# Mutating a minibinder against the putative phosphoesterase GTNG_0743

The starting design was a helical minibinder of 65 residues, modelled against the loops and strands of GTNG_0743, a putative phosphoesterase from Geobacillus thermodenitrificans.

Starting design: SVPAIVKSLAENGLSPEFADRILREAQSKDAEENLKTIYRIAEEMLTPEQYQKVLEILRGHIDMY

Target: MKYGIVLFPSKCIQDFANSYRKRYDSHYALIPPHITLKYPFEANEGQLKEMTKELHRIAAETPPIPIKVTKFSSFYPTSNIIYLKVEQNDVLKHLHEQLHSGLFAGKPEFAFVPHITIGRDLPGAEYADVYSQVKLQHVHFEETIDRFHLLYQLENGSWTVYDTFVVGGKETV

Co-folded model of the target and the binder:
Amino acid sequence: MKYGIVLFPSKCIQDFANSYRKRYDSHYALIPPHITLKYPFEANEGQLKEMTKELHRIAAETPPIPIKVTKFSSFYPTSNIIYLKVEQNDVLKHLHEQLHSGLFAGKPEFAFVPHITIGRDLPGAEYADVYSQVKLQHVHFEETIDRFHLLYQLENGSWTVYDTFVVGGKETV
Amino acid sequence: SVPAIVKSLAENGLSPEFADRILREAQSKDAEENLKTIYRIAEEMLTPEQYQKVLEILRGHIDMY
């Protein structure tokens, strides 16, 4: 089964992102606005059990997660993805590192660019038009997130929450 | 990370001069800024074919999901 690890921002940020996503994001109906912490991976039932224990441990040692959304940006020319930039910080960086080590270690190394996708699978001309309109807009949101989520993918391609991990708690499992 | 990207670029036959310039100039703590620096240097120094190869390598180092 395919799993992923994400943050869900507040409704305020989600509504802002969705005002673009419903027109420009091919994944609009499959997953809510989110910040990906770990790229989708396969796991069996036994691996998932051990991973869940480790995720509770990681969450317990993670402080409240600062989120600062500061502009529209793009992965162009690597891809035509348009996103809301989430500023890097030590909490996000450390959390990402933990989710890619130990039980979660994988072969590909990724540059961690925290972001909320608002446009995906756009034809080149539409991409250029949309990005030119949004890139100069002033964007500013700040919040603190107190949890991250393990999602799994349904057969129809949509993603749903498998488990939720509250940060900064003294929970031990 | 930038060192991991540079290693991949060198393993794929891109010049030591290109790799060295990336290491000197892509020193932000913000990975997005480092990627923009890499794109700029690649556009300045590389042929269109080499540039496309750099883009393929970078897709393997960026979590765009």

On binder helix 3, E32 formed salt bridges with target K71 and K85. Helices 3 and 4 met target P77 and T78, while the binder's tail lay against target Y39, P40, F75 and F110. All structures and outcomes here are predictions, and none rests on a binding measurement.

Each trial modified the parent, the best design up to that point.

## Trial 1: A31W

Binder A31, on helix 3, only grazed target F112 and V113. Tryptophan was predicted to bind slightly better, and this design became the parent. W31 rested on target A111, perhaps covering surface that alanine could not reach.

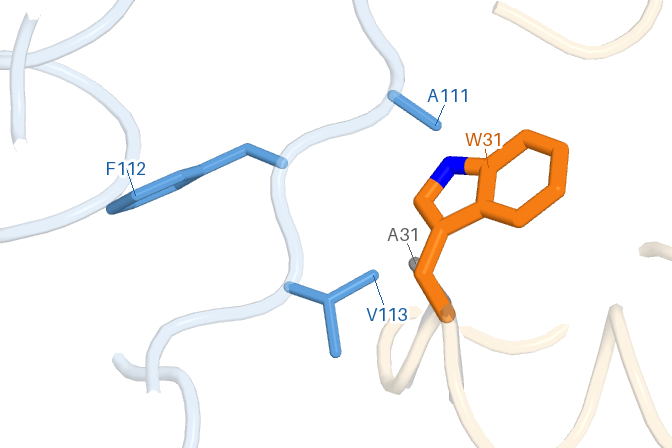
A31W near target A111, F112 and V113, with the old side chain gray, the new one orange and target residues blue. Only one of the repeated predictions is pictured each time, with dashes for its possible hydrogen bonds; only those that persist from model to model count as bonds in the text.

## Trial 2: D63Y

In the binder's tail, D63 touched target Y39 and F110 and hydrogen-bonded to the backbone of the former. The mutation was predicted to be deleterious and was dropped. Y63 added contacts with target H96, H100 and F112, but binder M64 lost target T78 and S79, suggesting that the ring displaced its neighbour.

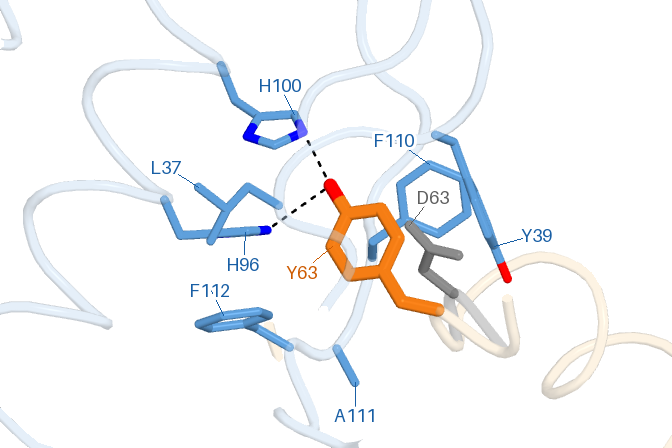
D63Y among target Y39, H96, H100 and F110.

## Trial 3: W31L

Binder W31 lay against target A111. With leucine there, the design was predicted to bind far worse, so tryptophan stayed. L31 touched target A111, F112 and V113, contacts that do not explain so large a loss.

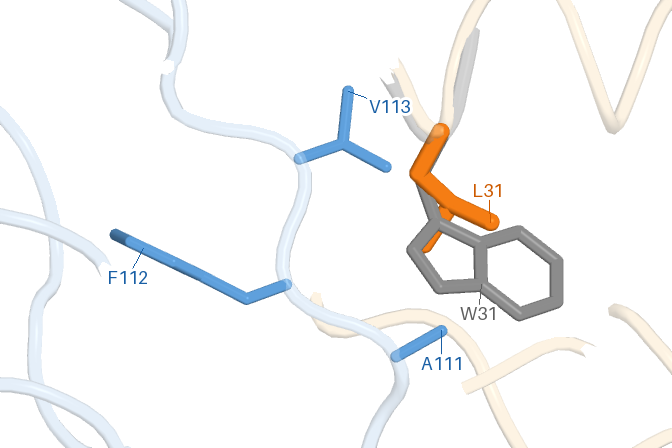
W31L beside target A111, F112 and V113.

## Trial 4: L58F and D63Y

Binder L58, on helix 4, scarcely reached target T78, while D63 met target Y39 and F110. The pair was predicted to be beneficial, and both were carried forward. F58 settled against target F110, as did A4 and I5 of binder helix 1, and Y63 lay on target T36, Y39 and P40. Since D63Y alone had been unfavorable, F58 probably made the difference, perhaps by organizing a hydrophobic cluster around target F110.

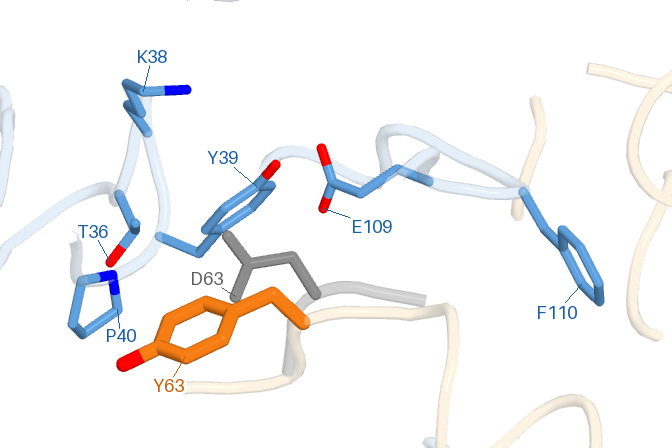
D63Y with target T36, Y39, P40 and F110.

## Trial 5: W31P and M64Y

Binder W31 touched target A111, and the tail's M64 touched target F75, T78 and S79. This variant was predicted to bind more weakly and was discarded. P31 met target Q88, while Y64 added target I81 and a hydrogen bond to T78. Proline may have strained helix 3, or tyrosine may have fitted poorly.

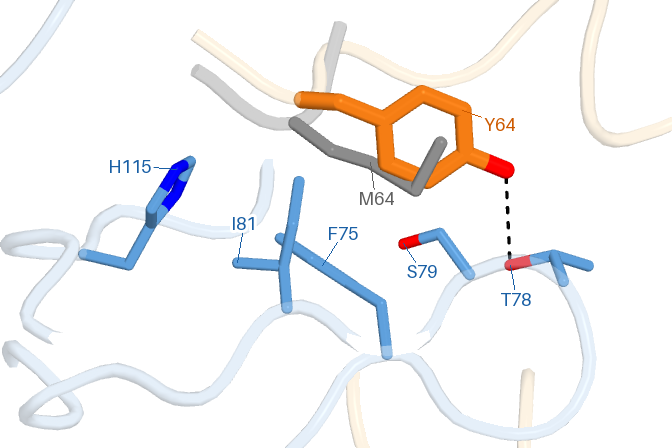
M64Y against target F75, T78, S79 and I81.

## Trial 6: W31A and Y63N

Binder W31 covered target A111, and Y63 covered target T36, Y39 and P40. Together the mutations were predicted to be neutral, leaving the parent in place. A31 made only glancing contacts, and N63 kept just target Y39. Neither large ring appeared essential in this parent.

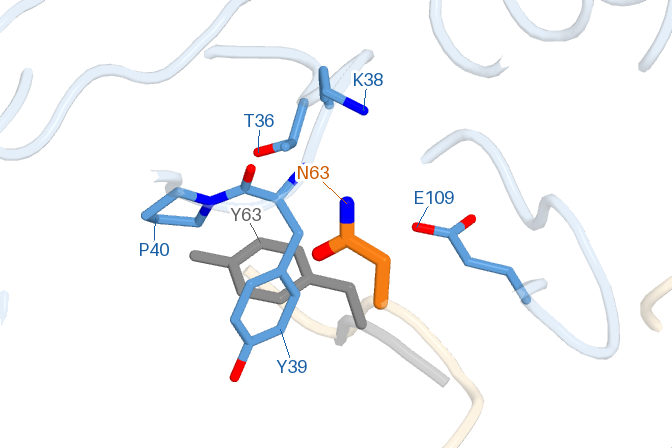
Y63N near target T36, Y39 and P40.

## Trial 7: Y63L and M64W

Binder Y63 sat on target T36, Y39 and P40, and M64 on target F75, T78 and S79. The combination was predicted to be harmful and was not kept. L63 lost target P40, and W64 exchanged target S79 for I81. A rigid indole may fit less well than flexible methionine, though neither mutation was isolated.

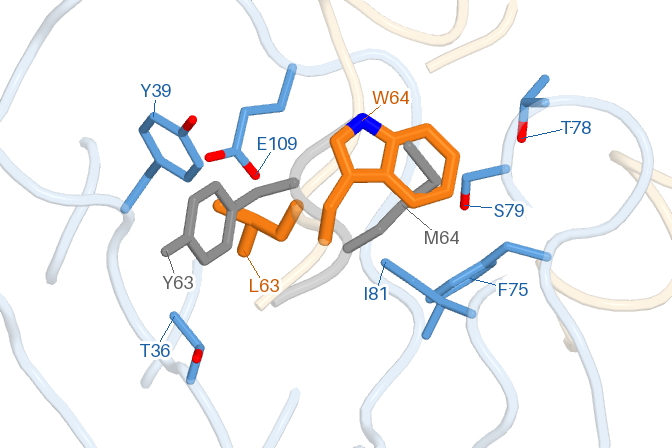
Y63L and M64W with target T36, Y39, F75 and I81.

## Trial 8: A4Q

A4, on binder helix 1, touched target F110. Glutamine was predicted to be harmless, with no gain, so the parent stood. Q4 met the same ring, suggesting room for a longer side chain.

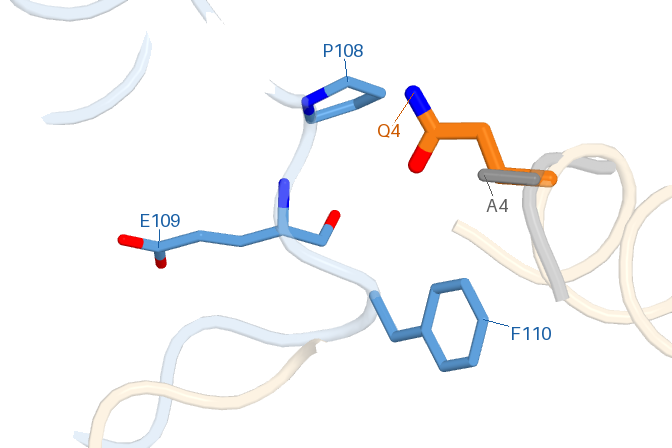
A4Q beside target P108, E109 and F110.

## Trial 9: E32Q

Binder E32 paired with target K71 and K85 and hydrogen-bonded to target S73 and Y83. The mutation was predicted to be severely damaging and was rejected. The binder could no longer be placed reliably on the target. Glutamine has nearly the shape of glutamate without its charge, so the salt bridges probably anchored the interface.

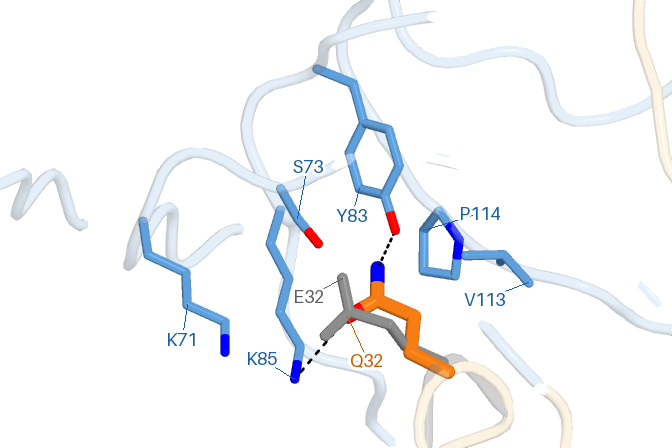
E32Q among target K71, S73, Y83 and K85.

## Trial 10: S8F

Binder S8, on helix 1, bordered target F110. Phenylalanine was predicted to bind about equally well and was not adopted. F8 also touched that ring, but binder S1 and A4 lost their contacts with it, possibly cancelling any gain.

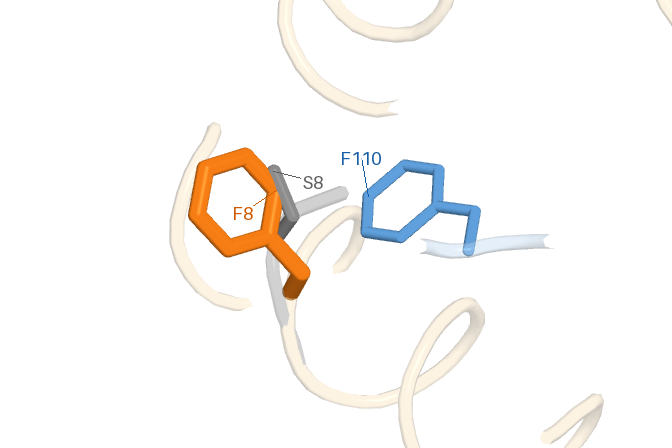
S8F next to target F110.

## Trial 11: Y39I and Y63N

The binder's Y39, on helix 3, touched target P77 and hydrogen-bonded to T78, while binder Y63 met target T36, Y39 and P40. Weaker binding was predicted, and the parent was retained. I39 kept only target P77, and N63 only target Y39. Y63N had been tolerated alongside W31A, which casts suspicion on Y39I without isolating it.

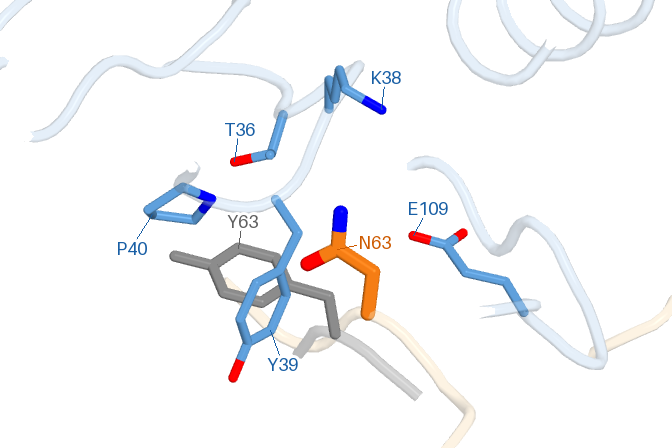
Y63N alongside target T36, Y39 and P40.

## Trial 12: A4Y and Y63I

Binder A4 contacted target F110, and Y63 contacted target T36, Y39 and P40. The pair was predicted to be deleterious and was set aside. Y4 added target P108, and I63 traded target P40 for E109. Binder L35 also left target A111, so the binder may have shifted unfavorably, through either mutation or both.

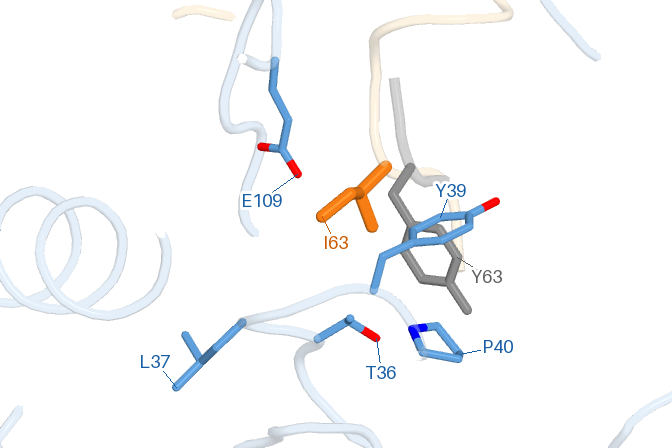
Y63I with target T36, Y39, P40 and E109.

## Trial 13: M64V

Binder M64 lay across target F75, T78 and S79. Valine was predicted to bind worse, so methionine remained. V64 touched target F75 and I81, and binder R59 lost its hold on target T78. A short, branched side chain probably follows this surface less well than a long, flexible one.

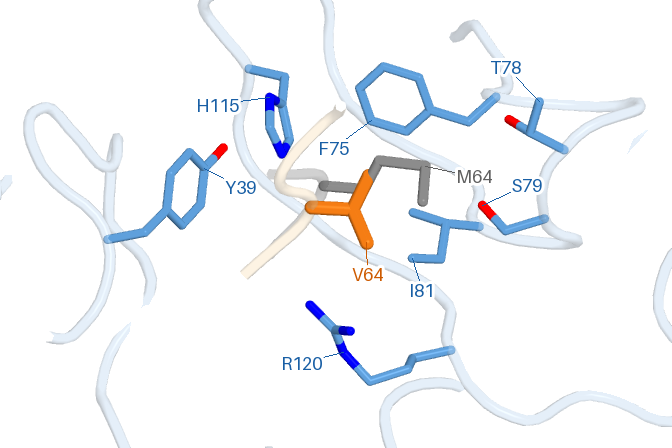
M64V near target F75, T78, S79 and I81.

## Trial 14: H61R and Y65W

Binder H61, on helix 4, met target F110 through packing and a backbone hydrogen bond, while the terminal Y65 rested on target I81 and R120. The design was predicted to bind more tightly and became the parent. R61 kept the histidine's contacts and hydrogen-bonded to the backbone of target P108, despite lying against the similarly charged K107. W65 nestled among target G4, V6, I31, T36, Y39, P40 and W159. Burying an indole in this largely nonpolar pocket plausibly helped, although the two contributions were not separated.

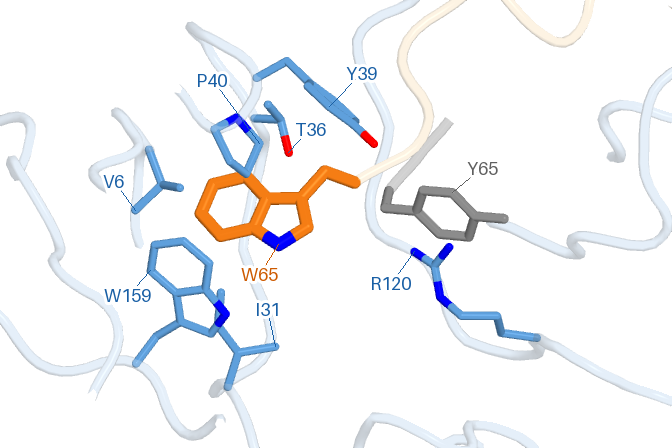
Y65W among target V6, I31, T36, Y39, P40 and W159.

## Trial 15: A4Q and W31P

Binder A4 and W31 touched target F110 and A111, respectively. These mutations were predicted to be harmful together, and neither was kept. Q4 moved to target P108, and P31 only brushed the target. Both variants carrying P31 fared poorly, consistent with proline disturbing helix 3, but each included another mutation.

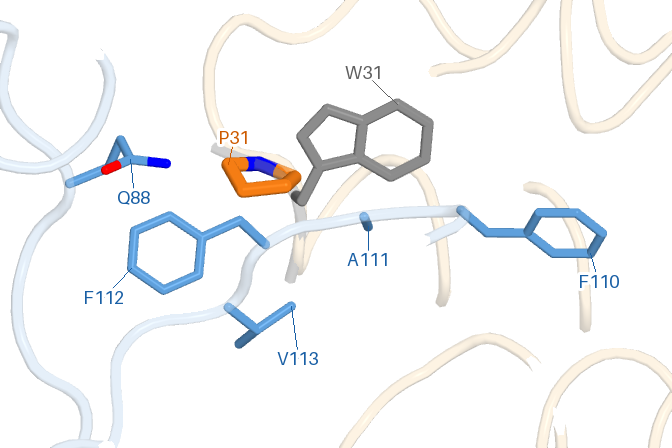
W31P near target Q88, A111, F112 and V113.

## Trial 16: W31A and R61H

Binder W31 met target A111, and R61 engaged target K107, P108 and F110. Restoring both starting residues was predicted to be damaging, so the parent stayed. A31 made little contact, and H61 lacked the hydrogen bond to target P108. Either loss could have mattered.

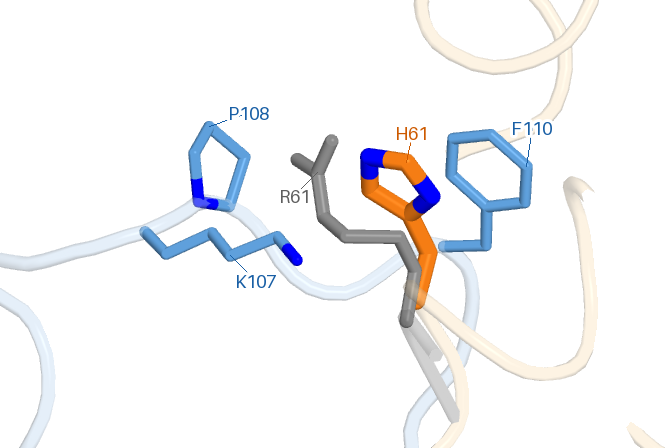
R61H beside target K107, P108 and F110.

## Trial 17: A4E and M64W

Binder A4 lay on target F110, and M64 on target F75, S79 and I81. The variant was predicted to bind more weakly and was dropped. E4 added target P108 and W64 added target T78, while binder S1 lost a backbone hydrogen bond to target E109. An acid near that glutamate, or excess bulk at position 64, may have been responsible.

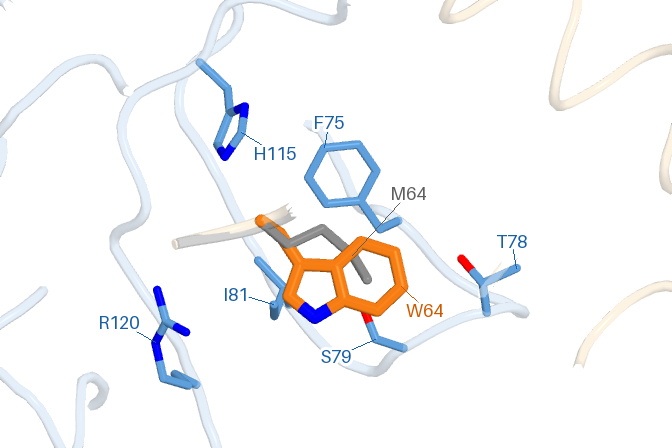
M64W against target F75, T78, S79 and I81.

## Trial 18: E32I and Y39N

Binder E32 bridged target K71 and K85, and binder Y39 rested on target P77 and T78. Far worse binding was predicted, and both mutations were rejected. No dependable bound arrangement emerged. As with E32Q, losing the charge was probably enough, though Y39N may have contributed.

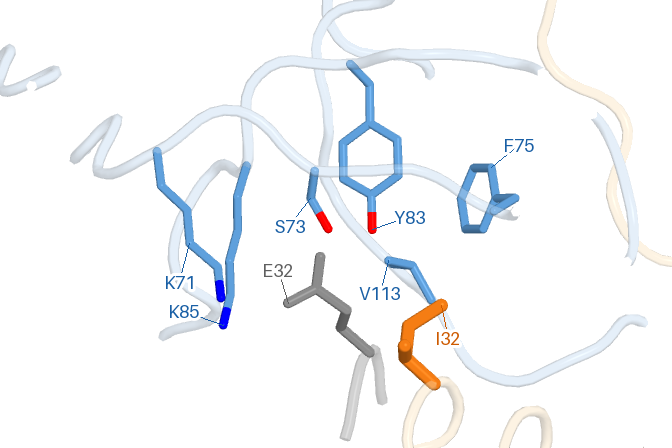
E32I among target K71, S73, Y83 and K85.

## The final design and what the target favors

The best design came from trial 14 and carried A31W, L58F, H61R, D63Y and Y65W. It was predicted to bind far better than the start, with a confidently modelled interface.

Final design: SVPAIVKSLAENGLSPEFADRILREAQSKDWEENLKTIYRIAEEMLTPEQYQKVLEIFRGRIYMW

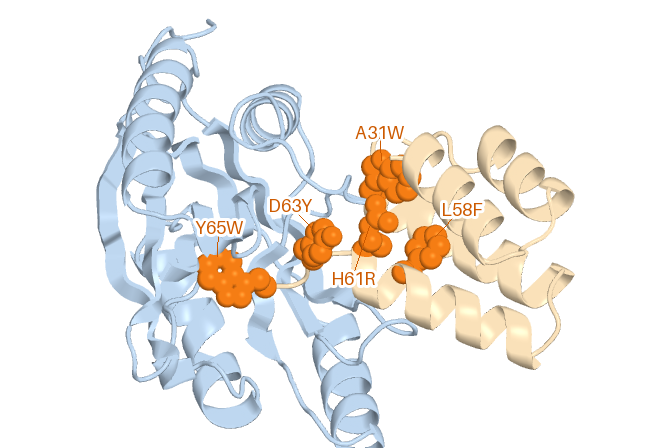
The final complex, with the target pale blue, the binder pale orange and side chains that differ from the start as orange spheres.

Above all, the predictions favor glutamate at binder position 32, facing target K71 and K85. They also favor phenylalanine at 58, which joins helix 1 around target F110, and flexible methionine at 64, against target F75, S79 and I81. Arginine at 61 and tryptophan at 65 are favored as a pair, one reaching the backbone of target P108 and the other the nonpolar pocket around target V6, I31 and W159.

Tryptophan at binder position 31 offers a slight predicted advantage, whereas the value of tyrosine at 63 depends on its surroundings. Glutamine at 4 and phenylalanine at 8 are tolerated without benefit.

The predictions argue against removing the charge at 32, and against leucine at 31 or valine at 64. Proline at 31, aromatic rings at 64 and replacements for binder Y39 also look unfavorable, though only from paired mutations. Additional contacts alone did not reliably improve predicted binding.